The target is tRNA 2-thiouridine synthesizing protein E from Paucidesulfovibrio.

Target sequence: MATVEFNGKSFEVDEDGFLQSFDGWNPDWVEYVKEQEGIAEITDDHQKVIEFLQDYYKKNGIAPMVRILSKVTGFKLKQIYELFPSGPGKGACKMAGLPKPTGCV

Starting nanobody, numbered sequentially along the chain, as is the target: QVQLQESGGGLVQSGGSLRLSCAASRNISSLNRLGWYRQAPGNQRELVASISSFDFEFYVDSVKGRFTISRDIAENTVYLQMNSLNPEDTAVYYCKGSSYEGLGMEDYWGKGTQVTVSS

This is the structural model for those sequences.
């Protein structure tokens, strides 16, 4: 159990750096993970993935499987790794503020 | 289908302000994501600001503290308040909305409005 301080905000994270609860998410978390991933700028494609993950999680209580993420967004796994260097779980789901997911990992 | 129409662009001097509006043809509360993008000559279209379905706002670094995105559900309109404008903000500004229809994601774009900031 740890706390990340970024941009004047505090985030409670697990041992793998995921938010403990989605309720702790705000846009500064996106900026924090962007820097950790070495992403230069959040693009339209990044936003598309983040928004879908958050919407799916709010509706279903779990992260989508990678197959579903790929189908809805139109991004193949390789494209997801290009957007999020740590992949759909440790990259995209983390940035979206989802707890450490079983589906995306 | 959603139709989006931008307005509020124009010519303004450096340091000035403009407020862009984007009117939607249907209830914007049904859109999963709303955003403003811009495209300067010779560049790719880039995100400027977006607002999520849970009212969290995103801004690119170059506009943080100067631009504010907002939405008015009753007016079916999303806004971009642009303050402290500089010539680098010169671009065509586009409104974007997104929704999930079936198992796909549908994107809707406005036609754009020109913003020109003189030095």
């Amino acid at each position: 159990m740890a706390t990340v301080e970024f941009n004047g905000k505090s985030f409670e994270v697990d041992e793998d750096g995921f938010l403990q609860s989605f309720d702790g998410w705000n846009p500064d978390w996106v900026e924090y993970v962007k820097e950790q991933e070495g992403i230069a700028e959040i693009t339209d494609d990044h936003q598309k993935v983040i928004e879908f993950l958050q919407d799916y999680y709010k509706k279903n209580g779990i992260a989508p499987m990678v197959r579903i993420l790929s189908k809805v967004t139109g991004f193949k796994l390789k494209q997801i790794y290009e957007l999020f260097p740590s992949g759909p779980g440790k990259g995209a789901c983390k940035m979206a503020g989802l707890p450490k997911p079983t589906g995306c990992v | 289908q959603v139709q989006l129409q931008e307005s509020g662009g124009g010519l303004v001097q450096s340091g000035g302000s403009l407020r862009l509006s984007c009117a939607a043809s249907r209830n914007i509360s049904s859109l999963n994501r709303l955003g403003w993008y811009r495209q300067a000559p010779g560049n790719q279209r880039e995100l400027v600001a977006s607002i999520s379905s849970f009212d969290f706002e995103f801004y690119v670094d170059s506009v943080k503290g100067r631009f504010t995105i907002s939405r008015d559900i009753a007016e079916n309109t999303v806004y971009l308040q642009m303050n402290s404008l500089n010539p680098e903000d010169t671009a065509v500004y586009y409104c974007k909305g997104s929704s999930y229809e079936g198992l796909g994601m549908e994107d809707y774009w406005g036609k754009g409005t020109q913003v020109t900031v003189s030095s």

All structures and binding outcomes here are computed predictions, and none is an experimental measurement.

## Positions 32 and 56

Changing the binder's Asn32 to Ser and Phe56 to His is predicted to be damaging. In the starting design, Asn32 of CDR1 only grazes target Glu51, Asp55 and Lys59, while Phe56 of CDR2 rests against target Trp25, Asn26 and Pro27. The more polar histidine may suit that largely nonpolar patch less well, but the mutant has no reliable pose and neither mutation can be singled out.

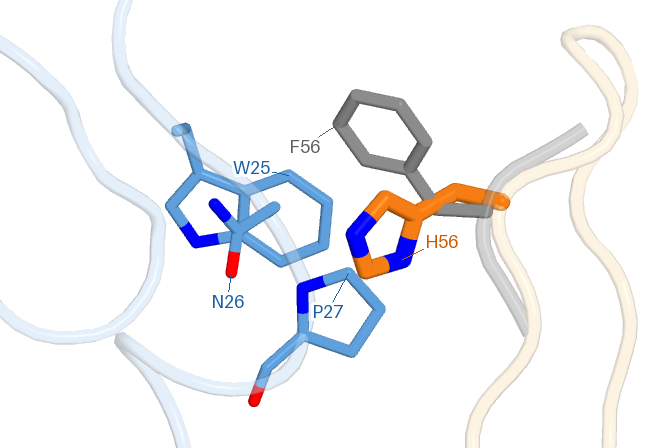
Phe56 to His, laid onto the earlier pose near target Trp25, Asn26 and Pro27, with the old side chain gray, the new one orange and target residues blue. These views use one predicted model apiece and draw its polar contacts as dashes; the text counts only contacts that most of the models share.

## Positions 54 and 103

With Phe54 to Ala and Leu103 to Tyr, the binder underperforms the starting design in silico. Phe54 in CDR2 lies against target Lys58, and Leu103 in CDR3 brushes target Lys71 and Val72. One mutation removes a ring and the other adds one. Without a dependable pose, either could be responsible.

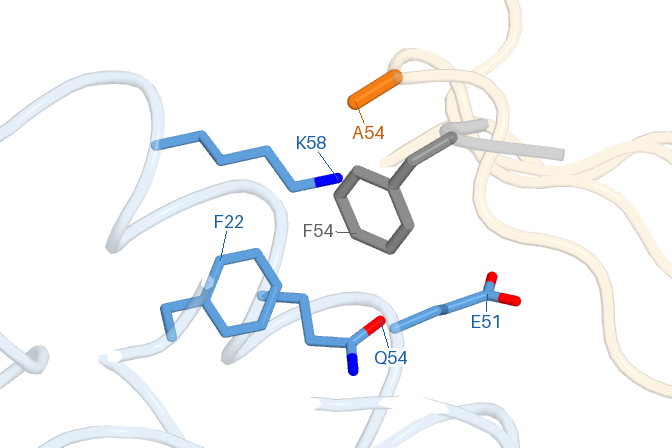
Phe54 to Ala, with target Phe22, Glu51, Gln54 and Lys58.

## Positions 50 and 100

Ser50 to Gly together with Tyr100 to Asn comes out behind in the prediction. Ser50 in CDR2 hydrogen-bonds to target Gln47. Tyr100 in CDR3 packs against target Phe52 and Val72 and hydrogen-bonds to the backbone of Glu51 and Phe52. Losing the serine hydroxyl or the aromatic ring could explain the result, though the mutant's placement is uncertain.

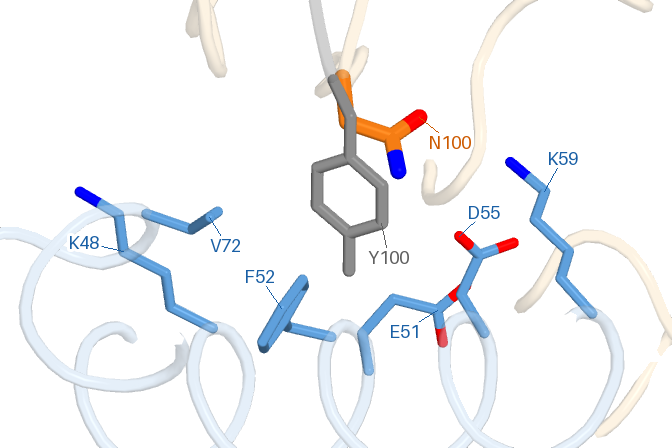
Tyr100 to Asn, laid onto the earlier pose near target Glu51, Phe52 and Val72.

## Positions 32 and 54

The mutant combining Asn32 to Ser with Phe54 to Arg also underperforms in silico. Arginine puts a positive charge where the binder's ring meets target Lys58, which could be repulsive, and serine shortens a side chain that already reaches the target only lightly. No convincing pose emerges to test either idea, and the starting sequence remains the working design.

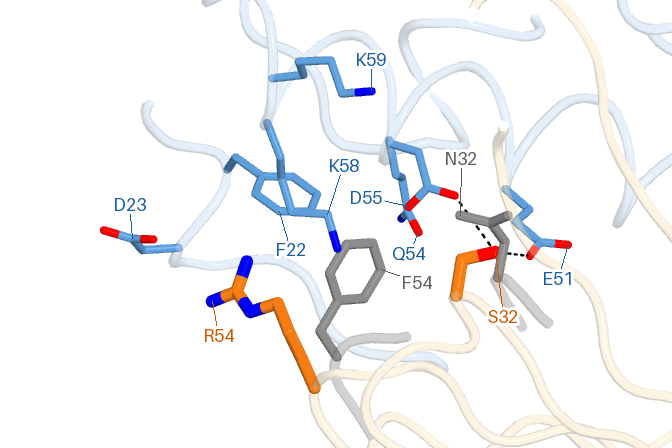
Phe54 to Arg and Asn32 to Ser, with target residues including Glu51, Asp55, Lys58 and Lys59.

## Position 100

Tyr100 to Phe is predicted to be strongly advantageous. The tyrosine's hydrogen bonds to the target backbone disappear. Phe100 packs against target Glu51, Phe52, Asp55 and Val72, and its own backbone hydrogen-bonds to target Lys59. Removing the hydroxyl plausibly lets the ring settle better on this partly hydrophobic surface.

The whole binder shifts as well. Ser50 gains a hydrogen bond to target Asp44, Ser52 meets target Gln47, and the backbone of Ser53 bonds to target Glu51. Meanwhile, framework Tyr37 loses its hydrogen bond to Asp44, and binder Arg33 stops packing against Gln47 and Glu51. This mutant becomes the working design.

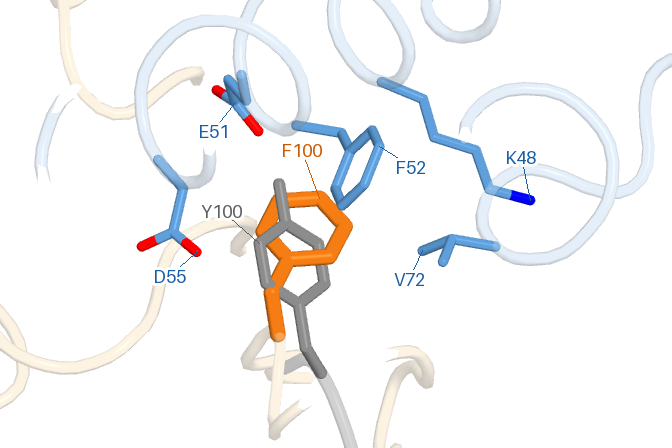
Tyr100 to Phe, with target Lys48, Glu51, Phe52, Asp55 and Val72.

## Position 98

Ser98 to Arg, in CDR3, comes out far behind the working design in the prediction. The serine has no stable contact, whereas arginine forms salt bridges with target Asp44 and Glu51 and lies against Lys48. However, the pose moves: binder Arg33 loses its Asp44 salt bridge and Lys48 packing, and framework Tyr37 meets Asp44 in place of Leu47. The new arginine appears to compete for acidic partners that Arg33 already serves.

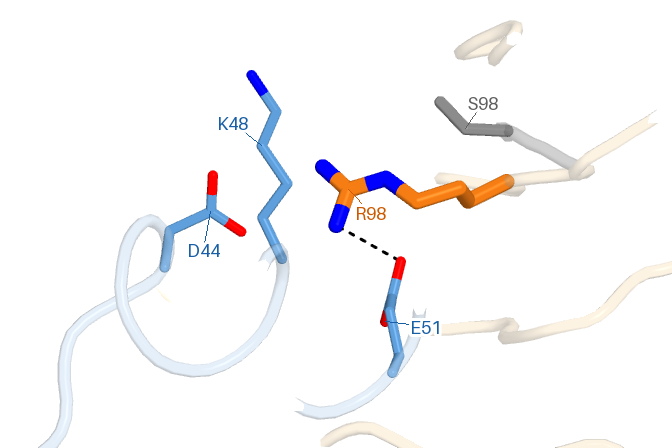
Ser98 to Arg, with target Asp44, Lys48 and Glu51.

## Positions 53 and 54

Pairing Ser53 to Asp with Phe54 to Ser is predicted to be severely damaging. In the working design, the backbone of Ser53 bonds to target Glu51, and Phe54 now sits on target Trp25 and Ile50. An added negative charge near Glu51 and a lost hydrophobic ring are both plausible costs, but the mutant yields no trustworthy pose.

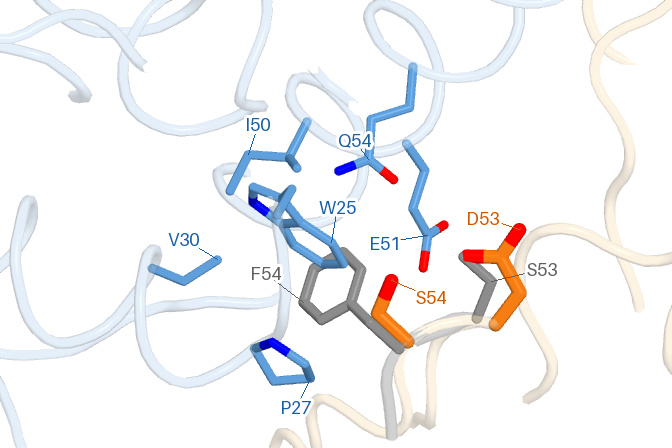
Ser53 to Asp and Phe54 to Ser, laid onto the earlier pose near target Trp25, Ile50 and Glu51.

## Position 56

Phe56 to Tyr is predicted to be tolerated, with essentially no change. Phenylalanine covers target Pro27, Val30, Glu31 and Ile42. Tyrosine gives up Pro27, keeps the rest and adds a hydrogen bond to Glu31, so gain and loss may cancel. The working design keeps Phe56.

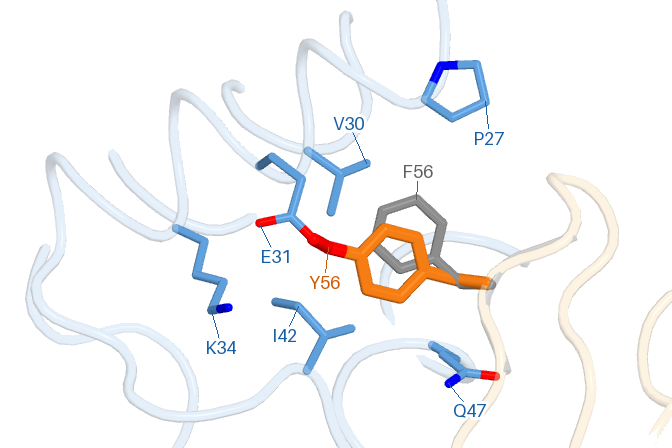
Phe56 to Tyr, with target Pro27, Val30, Glu31 and Ile42.

## Positions 33 and 52

A binder carrying Arg33 to Ser and Ser52 to Ala underperforms badly in silico. Arg33 in CDR1 forms salt bridges with target Asp44 and Glu51, hydrogen-bonds to the Asp44 backbone and lies along Lys48. Ser52 in CDR2 fits against target Gln47 and Glu51. Serine lacks arginine's reach and charge, a likely cost, although the paired mutation and unresolved pose leave this unproven.

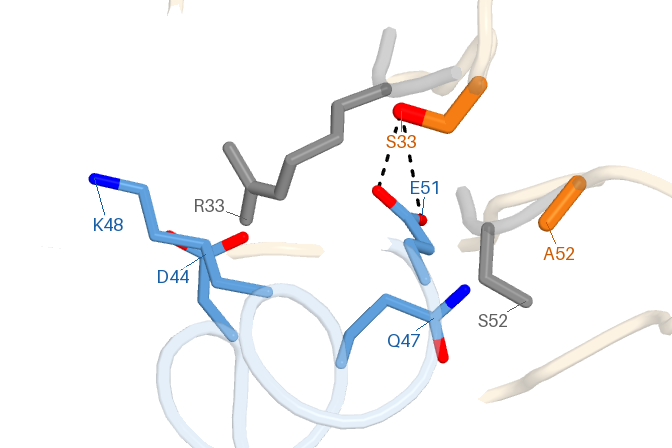
Arg33 to Ser and Ser52 to Ala, with target Asp44, Gln47, Lys48 and Glu51.

## Position 52

Ser52 to Met comes out far behind in the prediction. The small serine nestles against target Gln47 and Glu51, while the mutant cannot be placed with confidence. A long nonpolar side chain probably fits poorly in this close, polar spot.

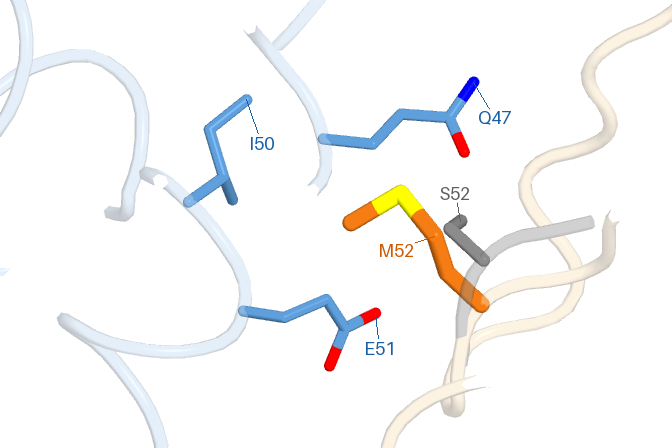
Ser52 to Met, with target Gln47, Ile50 and Glu51.

## Position 50

The mutation Ser50 to Val is predicted to be very damaging. Serine hydrogen-bonds to target Asp44 and Gln47, which valine merely skims. Binder Ser52 gains a hydrogen bond to target Glu51, but Phe56 trades target Glu31 for Gln47 and Phe58 leaves target Glu41. The missing hydroxyl is a likely cause.

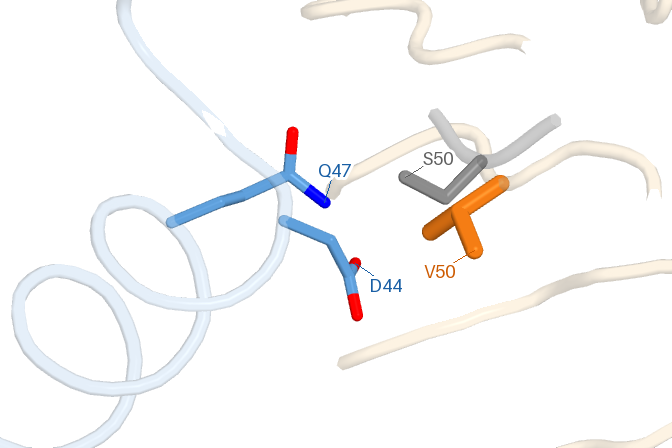
Ser50 to Val, with target Asp44 and Gln47.

## Position 50 again

On its own, Ser50 to Gly underperforms by a wide margin in silico. Glycine makes no lasting contact, and its CDR2 neighbors move: Ser52 loses target Gln47, Phe54 exchanges target Ile50 for Gln54, and Phe56 loses target Glu31. Since both a larger and a smaller residue fall behind, the serine's hydrogen bonds seem to matter more than size alone.

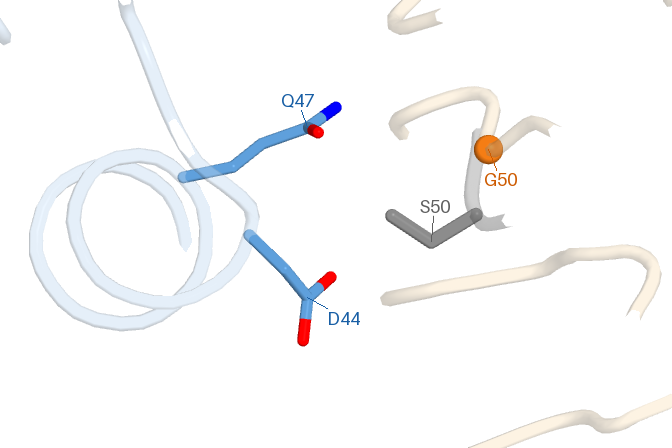
Ser50 to Gly, with target Asp44 and Gln47.

## Positions 32 and 33

Asn32 to Asp plus Arg33 to Lys is predicted to be highly damaging. Asn32 now hydrogen-bonds to target Asp55, which an aspartate could repel. Lysine keeps the positive charge but lacks the broad guanidinium group that may help Arg33 engage both target Asp44 and Glu51. With no credible pose, the two effects cannot be separated.

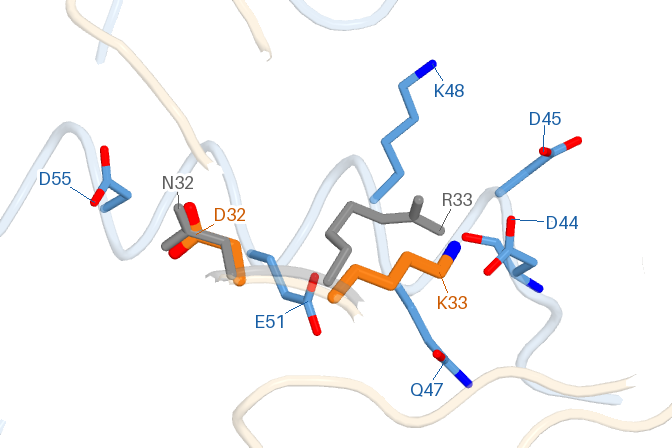
Asn32 to Asp and Arg33 to Lys, laid onto the earlier pose near target Asp44, Glu51 and Asp55.

## Position 100 again

With Phe100 to Lys, the binder comes out far behind in the prediction and has no well-defined pose. Target Glu51 and Asp55 are close by, but a positive charge apparently cannot replace a ring that also covers target Phe52 and Val72.

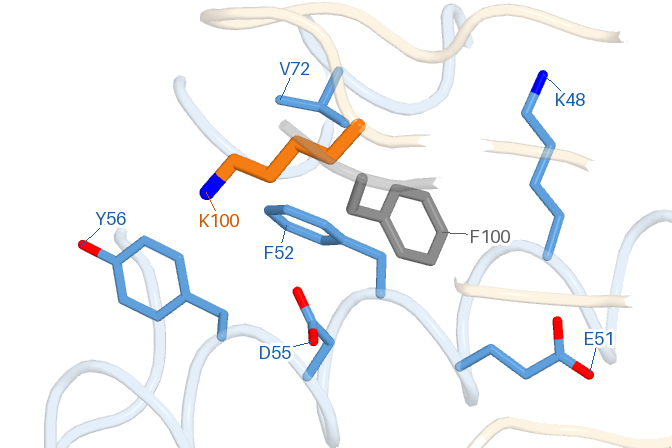
Phe100 to Lys, with target Glu51, Phe52, Asp55 and Val72.

## Positions 55 and 104

The mutant with binder Asp55 to Gly and Gly104 to Lys outperforms the working design in silico. Position 55 in CDR2 has no persistent target contact before or after, and position 104 in CDR3 only brushes target Val72 in both cases. The contacts therefore do not explain the gain. A more positive binder might suit this acidic site, or the loops' flexibility may change. Both mutations enter the working design, with neither credited alone.

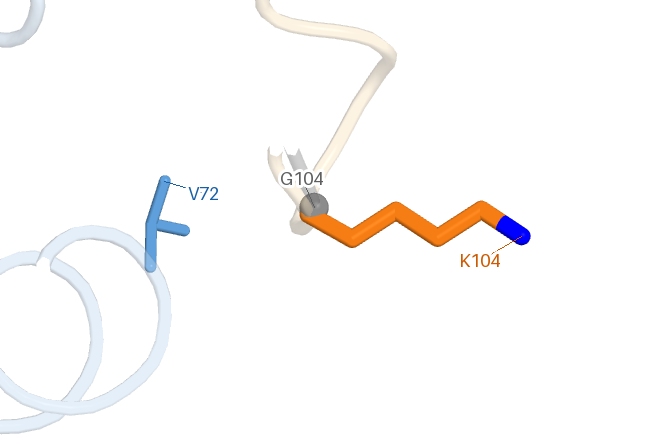
Gly104 to Lys, with target Val72.

## A return to position 100

Phe100 to Glu is predicted to be severely damaging, and the mutant lacks a reliable pose. It removes the ring from target Phe52 and Val72 and brings a negative charge toward target Glu51 and Asp55. As both charges fare poorly here, lost hydrophobic packing is the simplest shared explanation.

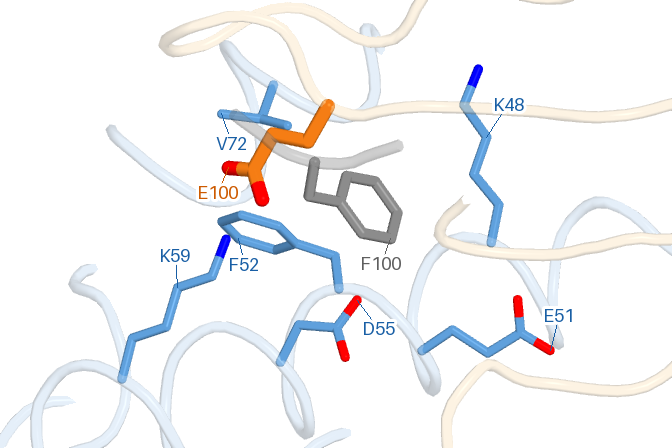
Phe100 to Glu, with target Glu51, Phe52, Asp55 and Val72.

## Position 32

Asn32 to Ser, now made alone, underperforms the working design sharply in silico. The hydrogen bond to target Asp55 gives way to packing against target Glu51. Binder Arg33 picks up packing on target Asp44 and a backbone hydrogen bond to Glu51, without making up the loss. Serine is probably too short to reach Asp55.

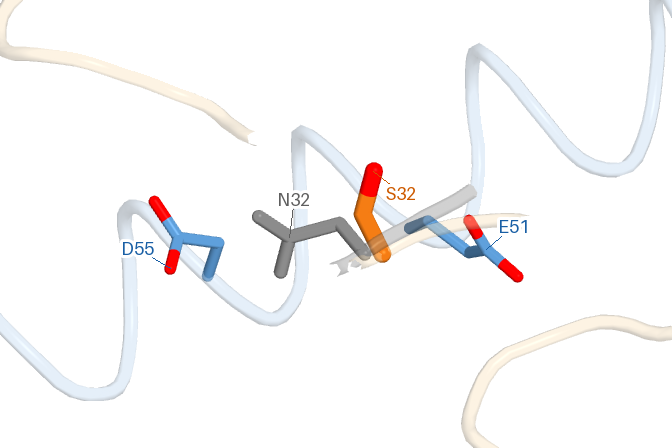
Asn32 to Ser, with target Glu51 and Asp55.

## Position 54

In the prediction, Phe54 to Leu comes out far behind. The ring spans target Trp25, Ile50 and Glu51, but leucine reaches only Trp25. Binder Ser52 also loses target Gln47, and Phe56 moves from target Glu31 and Ile42 toward Gln47. Hydrophobicity alone seems insufficient, and the broad aromatic face may help seat all of CDR2.

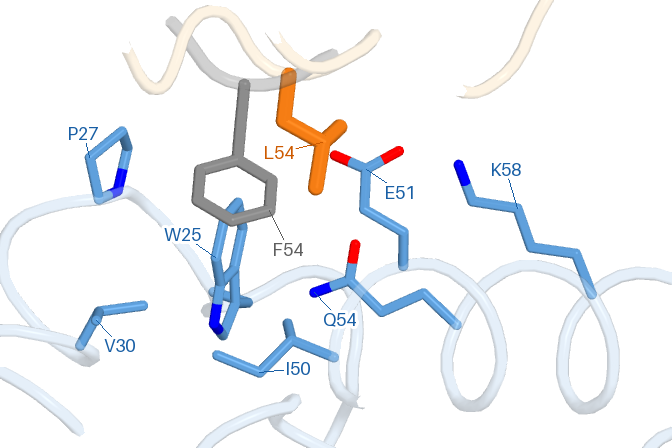
Phe54 to Leu, with target residues including Trp25, Ile50 and Glu51.

## Positions 32 and 56 again

Combining Asn32 to Ser with Phe56 to Tyr is predicted to be very damaging. Ser32 loses the bond to target Asp55 and hardly reaches Glu51. Tyr56 again gives up target Pro27 and hydrogen-bonds to Glu31, this time also touching Gln47. Ser32 alone causes a large drop, and Tyr56 is neutral in an earlier working design, so the serine is the likelier cause.

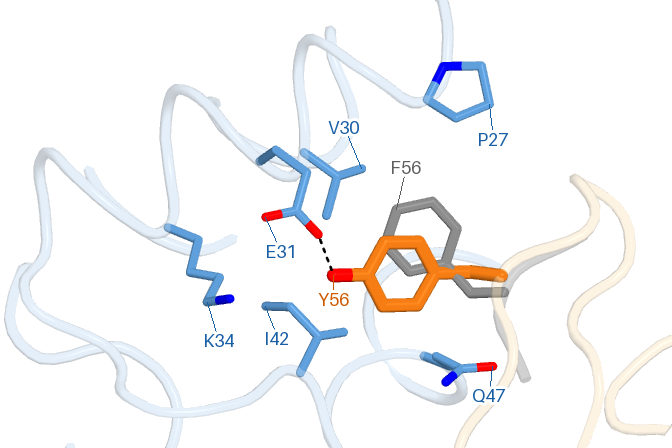
Phe56 to Tyr, with target Pro27, Val30, Glu31, Ile42 and Gln47.

## What the target wants

The best design overall carries Tyr100 to Phe, Asp55 to Gly and Gly104 to Lys. It far outperforms the starting nanobody in silico, with moderate confidence in its modelled interface.

Final sequence: QVQLQESGGGLVQSGGSLRLSCAASRNISSLNRLGWYRQAPGNQRELVASISSFGFEFYVDSVKGRFTISRDIAENTVYLQMNSLNPEDTAVYYCKGSSFEGLKMEDYWGKGTQVTVSS

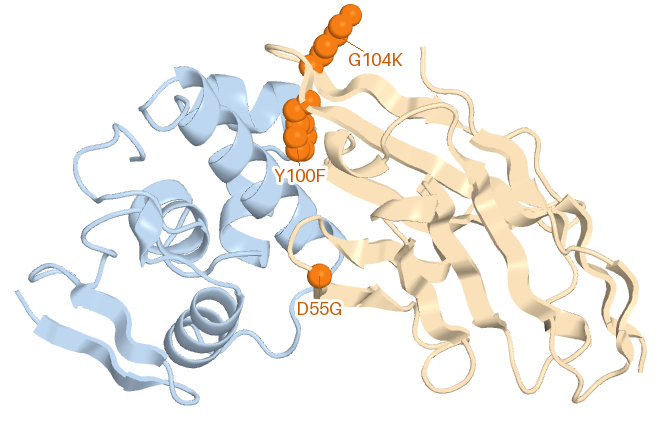
The final complex, with the target pale blue, the binder pale orange and side chains that differ from the start as orange spheres.

The predictions favor aromatic rings around a polar center. They prefer binder Phe100 over target Phe52 and Val72, and Phe54 over target Trp25 and Ile50. Position 56 accepts Phe or Tyr against target Val30, Glu31 and Ile42. At the center, they favor Arg33 for target Asp44 and Glu51, the Ser50 hydroxyl for Asp44, a small Ser52 beside Gln47, and Asn32 reaching target Asp55. Gly55 and Lys104 are favored as a pair, for reasons that remain unclear.

The same predictions argue against a hydroxyl or charge at binder position 100, a smaller side chain at 54, serine at 32, removing the hydroxyl at 50, bulk at 52, and a competing arginine at 98.